The target is an AcrR family DNA-binding transcriptional regulator from Actinomycetes.

Target sequence: MNELRVVQPRQARSRATMERILVAVEELLAEKPFDQITIAEISARAESAPTAIYARFSDKTALLLAVHERFKKRNLDKIFESLGERAELPPREFLAFAAGELVRVYRDNHRLLRSVLLADNATMYARVHDLGCAILSVITQRVSPPPERERDLDFAVRTALALLQQRLLFGAQAPTRFDYDDDELTERITRLLADACGPAVAGHAGARDRRHVAERTPASG

Starting minibinder: GRYRVPDYLLAAGAYAILRYGSLDDPESRALRAELIEIVSRREIDDDDERRALELIEELNRRWAEGFGSDYADDDREFLRRILSRR

Predicted complex (target, then binder):
Amino acid sequence: MNELRVVQPRQARSRATMERILVAVEELLAEKPFDQITIAEISARAESAPTAIYARFSDKTALLLAVHERFKKRNLDKIFESLGERAELPPREFLAFAAGELVRVYRDNHRLLRSVLLADNATMYARVHDLGCAILSVITQRVSPPPERERDLDFAVRTALALLQQRLLFGAQAPTRFDYDDDELTERITRLLADACGPAVAGHAGARDRRHVAERTPASG
Amino acid sequence: GRYRVPDYLLAAGAYAILRYGSLDDPESRALRAELIEIVSRREIDDDDERRALELIEELNRRWAEGFGSDYADDDREFLRRILSRR
Repeated sequence: MNELRVVQPRQARSRATMERILVAVEELLAEKPFDQITIAEISARAESAPTAIYARFSDKTALLLAVHERFKKRNLDKIFESLGERAELPPREFLAFAAGELVRVYRDNHRLLRSVLLADNATMYARVHDLGCAILSVITQRVSPPPERERDLDFAVRTALALLQQRLLFGAQAPTRFDYDDDELTERITRLLADACGPAVAGHAGARDRRHVAERTPASG
Repeated sequence: GRYRVPDYLLAAGAYAILRYGSLDDPESRALRAELIEIVSRREIDDDDERRALELIEELNRRWAEGFGSDYADDDREFLRRILSRR
């Protein structure tokens, strides 16, 4: 059977059990909504007794919030490593990267983020505020839009976040006439942010029809 | 003099703001709000930079107390890596 090992302290084994429980919930969330996941299912998937779960979490909501903290850690580490690698991107390409990352995080973690929103809306909205402020700070430093654009950029970031939060509530159903896949949503959020930063970041196409742009030569001036 | 928020400080500040957002007591909220205000400026001075670093460290300390050192060690190590790029 198992060999006796004196390799790690007791806290390390407790951390390993915690990790298995949180991973089990993440895996089950890929299969079904959190309110349909039972402690028994989590216990079986984590290969941990139900008492191990109860010893660590006061209730199912506390467990969900712990899974959310794990999600935040993992995604934040990835995003900040990626930001370092992209320090030299031109402004519009940087905005496209940022928009793409936002869309990806919401897509890949839809069930978790929806579950947190429904279980603790006030906490989720506090997190959206923090995210919005962080995004504004990063864009302001990396893109350096003119100061008079500050309010336009703030509104654009708020609009993008409102869209992503609303998608958590709607699931697959479009709230209006058209549906936007992730690529188109990324492109539209990118344009929204770039337009808010001003003509230098938006390029030449801000107010012009694509058809009319194709018929004109910008350098004829 | 004054200068733009350095990239390392922006990264560490944004990380702390987002990671430690679950600290909802009034004091922690105030610390986070102050950090947000500093890293949102177009320019800061050495005193502002020092203060932001203190805020990040204090938020990390409070985070460790709330979840125990085992859960906060990875966060502290990640912050050290970002901060070492100063």

All structures and binding changes described here are a computational model's predictions, not experimental observations.

The first variant makes two changes in the binder's helix 4, Tyr71 to Arg and Phe78 to Tyr. In the starting design, which serves as the baseline, Tyr71 grazes target Met18, and Phe78 lies against target Asp77, Phe80 and Glu81. The pair is disfavored by the calculation and is dropped. No reliable bound structure emerges, and neither change can be singled out.

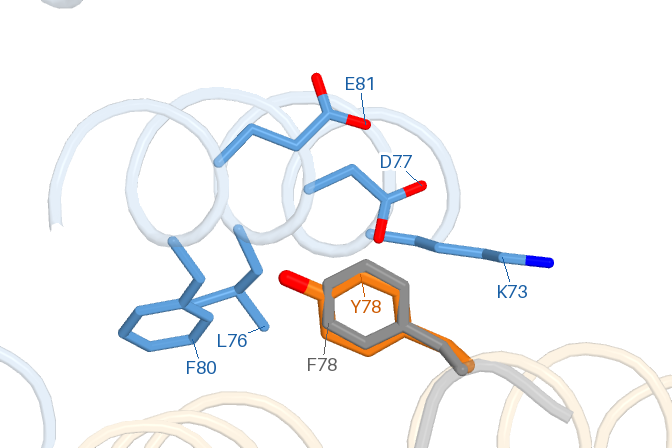
Phe78 to Tyr near target Asp77, Phe80 and Glu81, with the old side chain gray, the new one orange and target residues blue. These views use one predicted model apiece and draw its polar contacts as dashes; only those that persist from model to model count as bonds in the text.

The next variant combines Val5 to Asn, in the binder's opening loop, with Arg32 to Tyr in helix 2. Val5 lightly touches target Gln141, and Arg32 forms a salt bridge with target Asp130. This variant is less likely to bind, by the model, so the baseline stands. Its position on the target is uncertain. Tyrosine cannot supply the salt bridge, which may contribute.

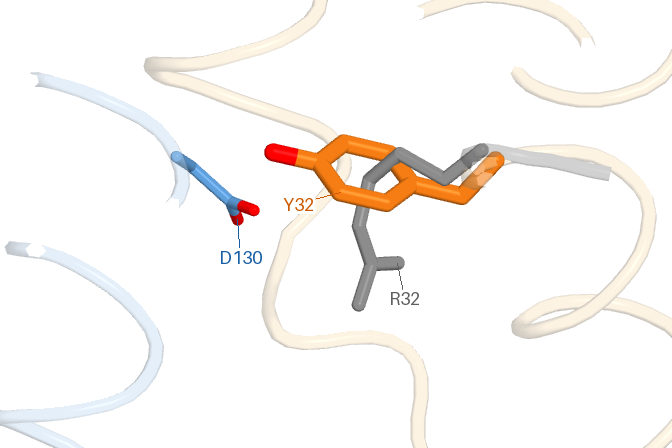
Arg32 to Tyr, overlaid on the baseline pose beside target Asp130.

In helix 3, Trp63 to Tyr replaces a large ring that rests against target Glu69. The change is predicted to be helpful and enters the baseline. Tyr63 hydrogen-bonds to Glu69, and binder Ser22 gains a hydrogen bond to target Lys72. Tyrosine probably suits this site because it keeps an aromatic ring while offering the carboxylate a well-placed hydroxyl.

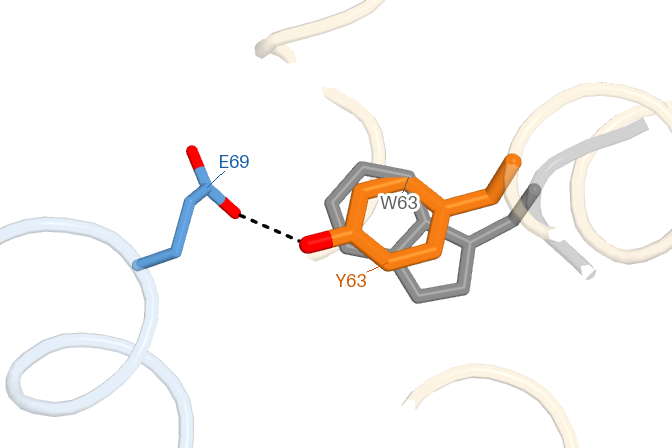
Trp63 to Tyr beside target Glu69.

Arg42 to Glu reverses the charge of a binder loop residue that hydrogen-bonds to the backbone of target Pro145 and leans on target Pro147. The variant is expected to be a weaker binder and is set aside. Glu42 only brushes Pro147. The likely reason is that glutamate is shorter and cannot donate a hydrogen bond to a backbone carbonyl.

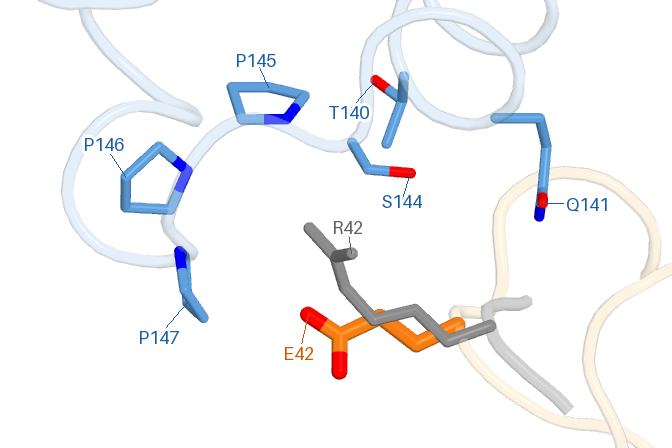
Arg42 to Glu near target Ser144, Pro145 and Pro147.

Tyr63 to Ile puts a branched aliphatic side chain in helix 3, where tyrosine bonds to target Glu69. The calculation strongly disfavors it, and Tyr63 stays. The model finds no dependable binding arrangement. Isoleucine lacks the ring, reach and hydrogen-bond donor that both tyrosine and tryptophan have, which plausibly makes it a poor neighbor for glutamate.

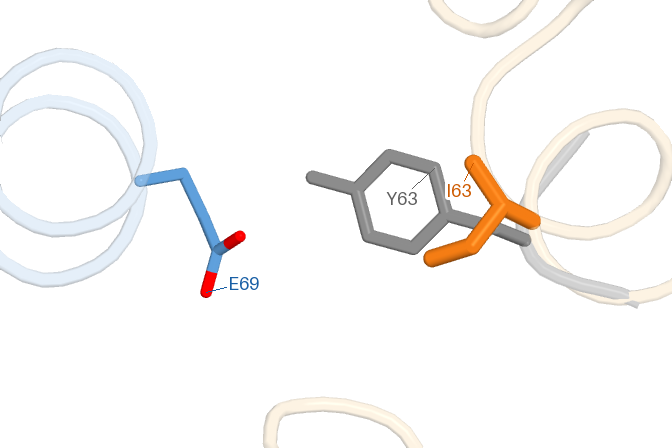
Tyr63 to Ile, overlaid on the baseline pose beside target Glu69.

In helix 1, Ile17 to Val removes one carbon from a side chain touching target Asp130. This variant is much more likely to bind, by the model, and becomes the baseline. Val17 still touches Asp130. Elsewhere, binder Ile36 gains contact with target Ser137, while binder Arg19 loses its hydrogen bond to the backbone of target Glu69. A smaller residue may let the helices settle closer, but the contacts do not explain so large an effect.

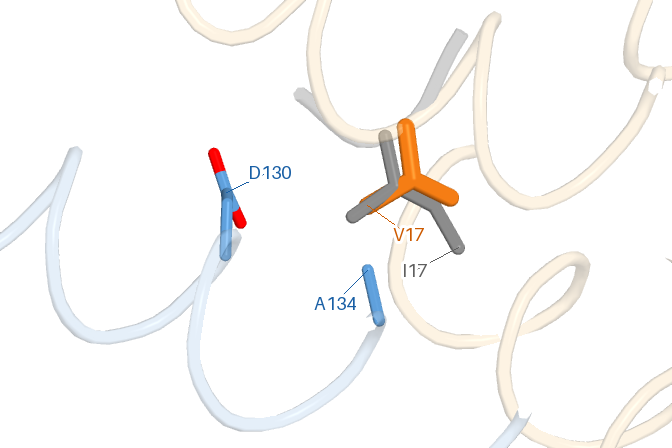
Ile17 to Val near target Asp130 and Ala134.

Near the end of helix 4, Arg85 to Asn alters a residue that forms a salt bridge with target Glu81. The change is predicted to be harmless, but brings no gain and is not kept. Asn85 has no lasting contact with the target. The bridge may be dispensable because binder Arg81 also pairs with Glu81.

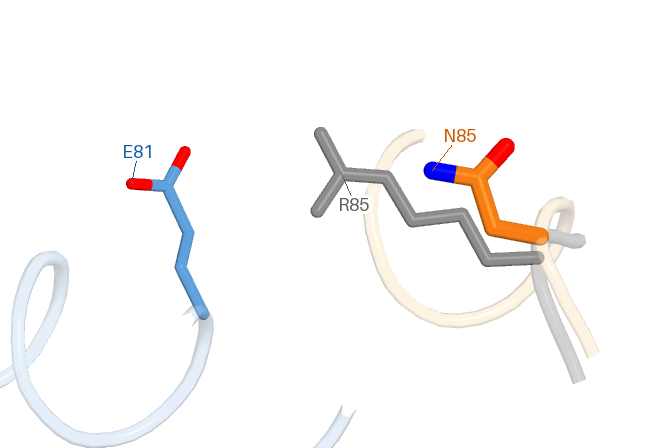
Arg85 to Asn beside target Glu81.

Leu18 to Val in helix 1 comes together with Arg32 to Ser in helix 2. Leu18 nestles among target Leu76, Phe80, Asp130, Leu131 and Ala134, while Arg32 pairs with Asp130. The combination is predicted to be harmful and is dropped. Val18 keeps a backbone hydrogen bond to target Lys72, but its side chain reaches only Leu76 and Leu131. Ser32 loses touch with the target, although binder Arg29 takes over the salt bridge. Reduced packing, the loss of Arg32, or both could be responsible.

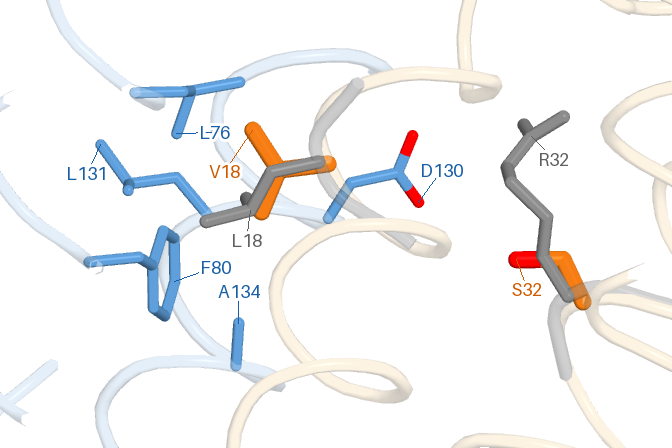
Leu18 to Val and Arg32 to Ser with target Leu76, Phe80, Asp130, Leu131 and Ala134.

Ser40 to Met, in helix 2, replaces a hydroxyl that hydrogen-bonds to target Ser137. The calculation neither favors nor disfavors it, so Ser40 remains. Met40 lies against Ser137, and this packing may offset the lost hydrogen bond.

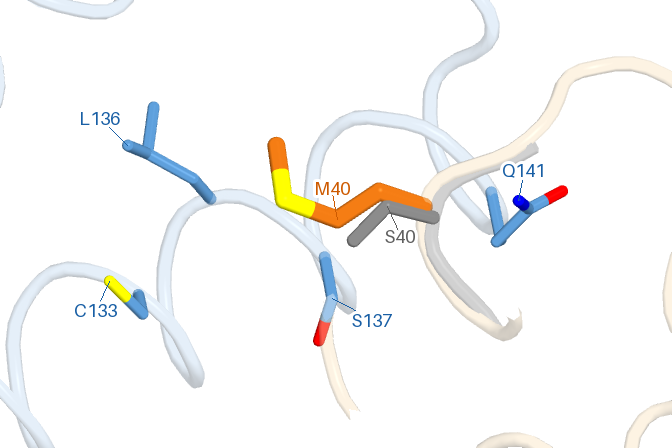
Ser40 to Met near target Cys133, Leu136, Ser137 and Gln141.

Tyr71 to Gln changes a helix 4 residue that, in the current baseline, rests on target Arg15 and hydrogen-bonds to target Glu19. The variant is about as likely to bind, by the model, and is not adopted. Gln71 makes no persistent contact, while binder Asp74 gains a salt bridge to target Lys73 but also nears the like-charged target Asp77. The tyrosine's contacts appear to add little.

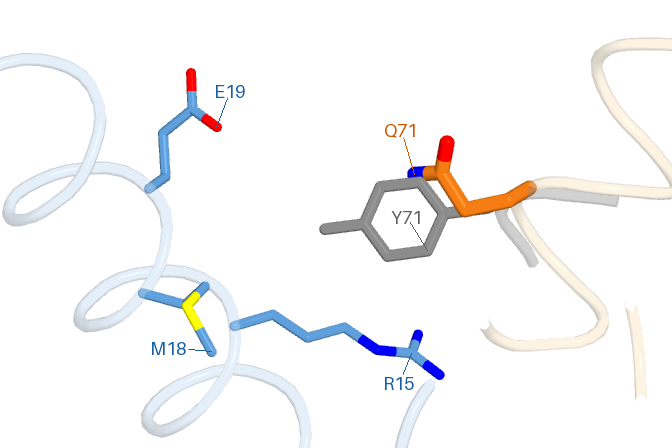
Tyr71 to Gln near target Arg15, Met18 and Glu19.

In the loop after helix 1, Ser22 to His enlarges a residue that hydrogen-bonds to target Glu69 and Lys72. The result is expected to be a much weaker binder, and serine stays. His22 still bonds to Glu69 but no longer to Lys72. Binder Tyr63 also loses its bond to Glu69, and the backbone of binder Arg19 its bond to Lys72. The ring probably crowds a closely fitted polar network.

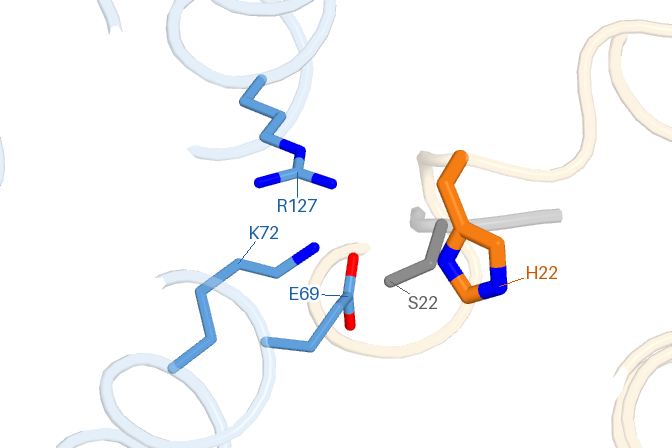
Ser22 to His among target Glu69, Lys72 and Arg127.

Another variant joins two loop changes, Val5 to Ser and Ser22 to Tyr. Val5 now sits against target Gln141, and Ser22 links target Glu69 and Lys72. The pair is strongly disfavored by the calculation and is discarded. The model cannot place this binder reliably. Crowding at position 22 would agree with the histidine result, though the loss of Val5 may also matter.

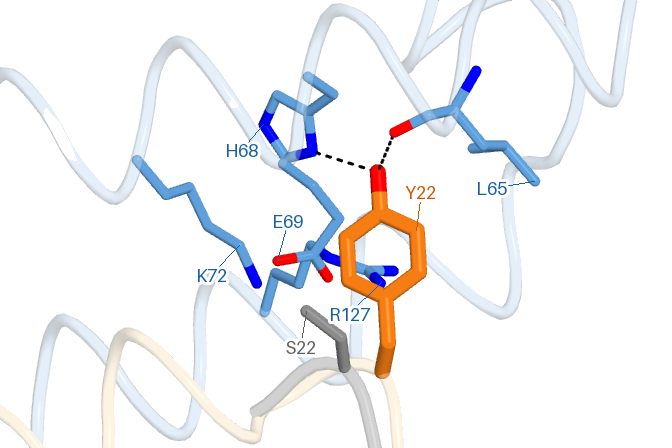
Ser22 to Tyr near target His68, Glu69, Lys72 and Arg127.

Tyr71 to Asp puts a short acidic residue in helix 4, where tyrosine meets target Arg15 and Glu19. The change is predicted to be harmless, and the baseline stays as it is. Like glutamine, aspartate makes no stable contact here, again suggesting that the interface depends little on this ring.

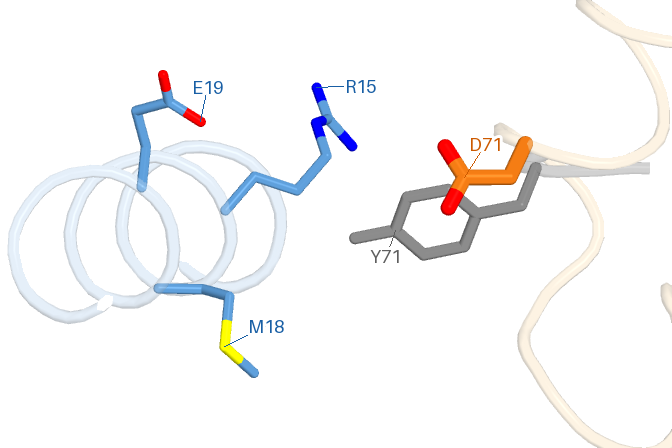
Tyr71 to Asp near target Arg15, Met18 and Glu19.

Arg4 to Thr in the opening loop is paired with Val17 to Lys in helix 1. Arg4 hydrogen-bonds to the backbone of target Gln141, and Val17 touches target Asp130. This variant is far less likely to bind, by the model, and is dropped. No trustworthy complex is obtained. Lysine might seem a natural partner for Asp130, but it may be too large for a site that prefers valine to isoleucine. Shortening residue 4 could also carry a cost.

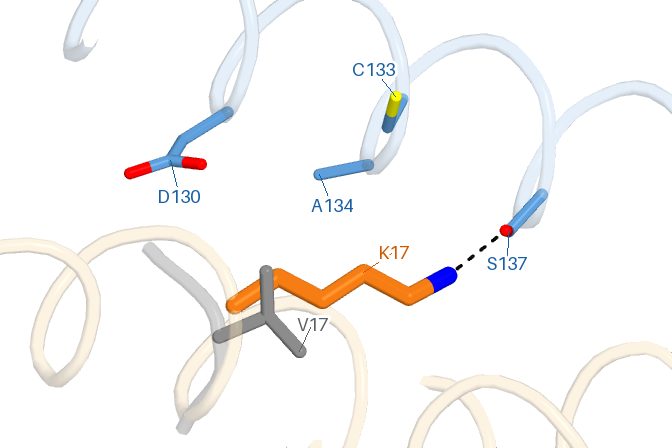
Val17 to Lys near target Asp130, Cys133, Ala134 and Ser137.

Arg4 to Lys in the same loop is paired with Ala11 to Leu in helix 1. Arg4 bonds to the backbone of target Gln141, and Ala11 touches target Phe80. The pair is favored by the calculation, and both changes join the baseline. Lys4 keeps the Gln141 bond and adds one to target Ser144, while Leu11 spans target Phe80 and Leu83. Either the added polar contact or the wider hydrophobic coverage could explain the gain.

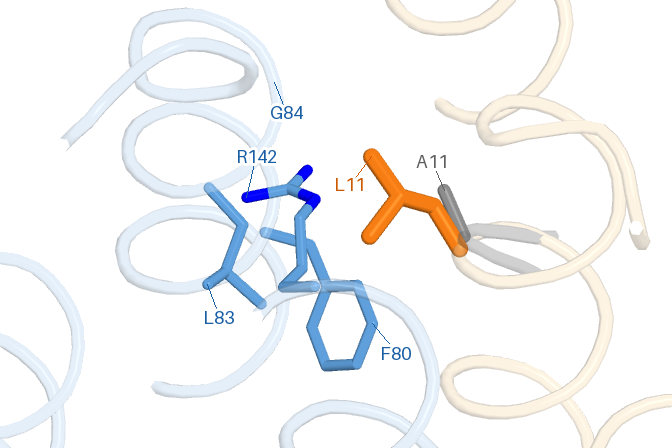
Ala11 to Leu near target Phe80, Leu83, Gly84 and Arg142.

Asp24 to His, in the loop after helix 1, accompanies Tyr63 to Gln in helix 3. Asp24 forms a salt bridge with target Arg127, and Tyr63 bonds to target Glu69. Together they are predicted to be very harmful, and neither is kept. The bound arrangement is unresolved. Losing the negative charge and losing the aromatic ring are both plausible causes.

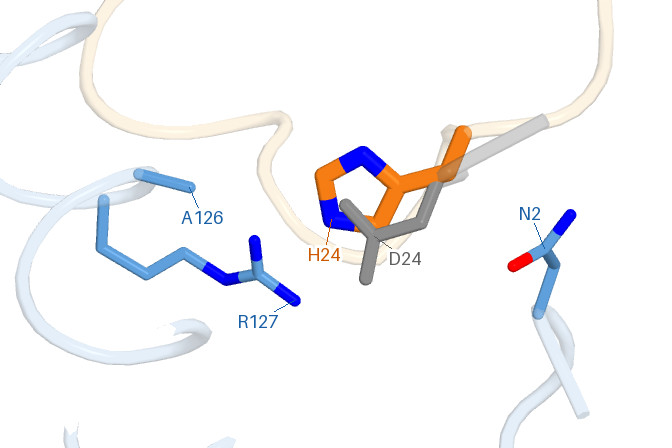
Asp24 to His, overlaid on the baseline pose near target Asn2, Ala126 and Arg127.

In the loop after helix 2, Arg41 to Asn changes a residue whose backbone hydrogen-bonds to target Gln141. The variant is expected to be an about equally strong binder and is not carried forward. Asn41 makes the same bond, presumably because a main-chain contact depends little on the side chain.

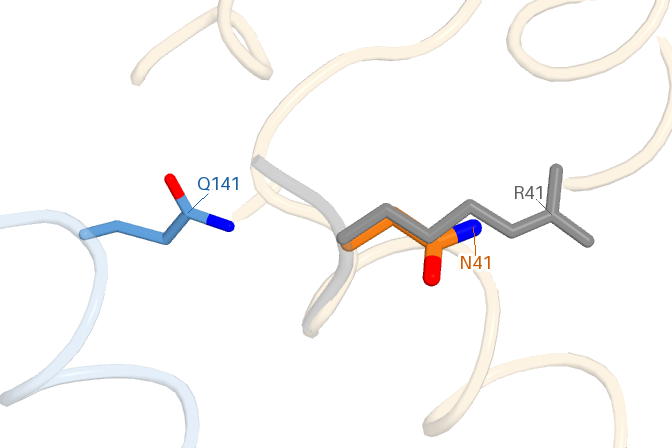
Arg41 to Asn beside target Gln141.

Leu10 to Ile in helix 1 is combined with Arg81 to Leu in helix 4. Leu10 contacts target Ser137, Val138 and Gln141, and binder Arg81 forms a salt bridge with target Glu81. The calculation shows no clear preference, so the baseline holds. Ile10 retains Val138 and Gln141, and Leu81 lies against Glu81. With other contacts both gained and lost, the effects may be small or may cancel.

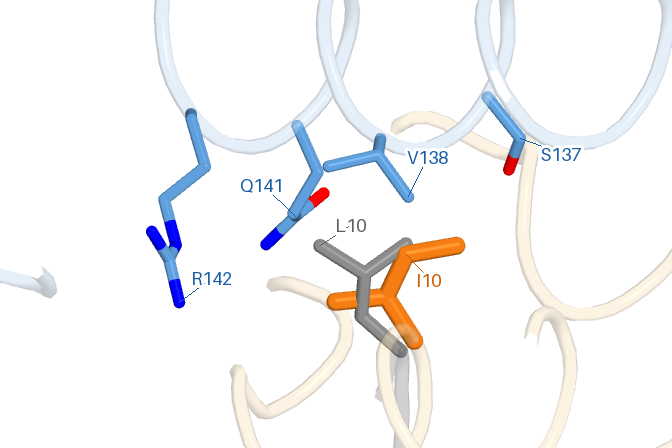
Leu10 to Ile near target Ser137, Val138, Gln141 and Arg142.

The best design overall carries Arg4 to Lys, Ala11 to Leu, Ile17 to Val and Trp63 to Tyr. Its interface is modelled with confidence, and it is expected to be a much stronger binder than the starting design.

Final sequence: GRYKVPDYLLLAGAYAVLRYGSLDDPESRALRAELIEIVSRREIDDDDERRALELIEELNRRYAEGFGSDYADDDREFLRRILSRR

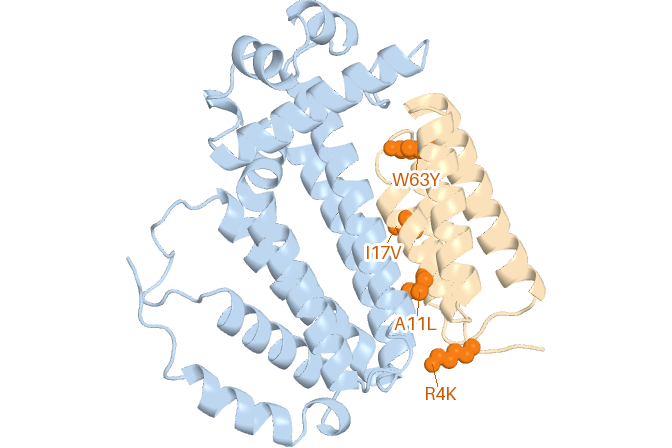
The final complex, with the target pale blue, the binder pale orange and side chains that differ from the start as orange spheres.

For this target, the predictions favor a binder whose helix 1 presents a hydrophobic face. Leu11, Tyr15 and Leu18, joined by Phe78 from helix 4, cover the patch around target Leu76, Phe80, Leu83 and Leu131, while a compact valine suits position 17. Around target Glu69 and Lys72, they favor a small hydroxyl at binder position 22 and an aromatic hydrogen-bond donor at 63. The preferred design also has long, basic side chains at 4 and 42 that reach the target backbone, an acid at 24 facing target Arg127, and arginine at 32 facing target Asp130, although of these only position 42 is tested alone.

Binder positions 40, 41, 71 and 85 tolerate the single changes tried, so a visible contact need not be an important one. The predictions argue against bulky rings at 22, isoleucine at 63 and an acid at 42 and, less certainly because the evidence comes from paired changes, against lysine at 17 or a shorter side chain at 18.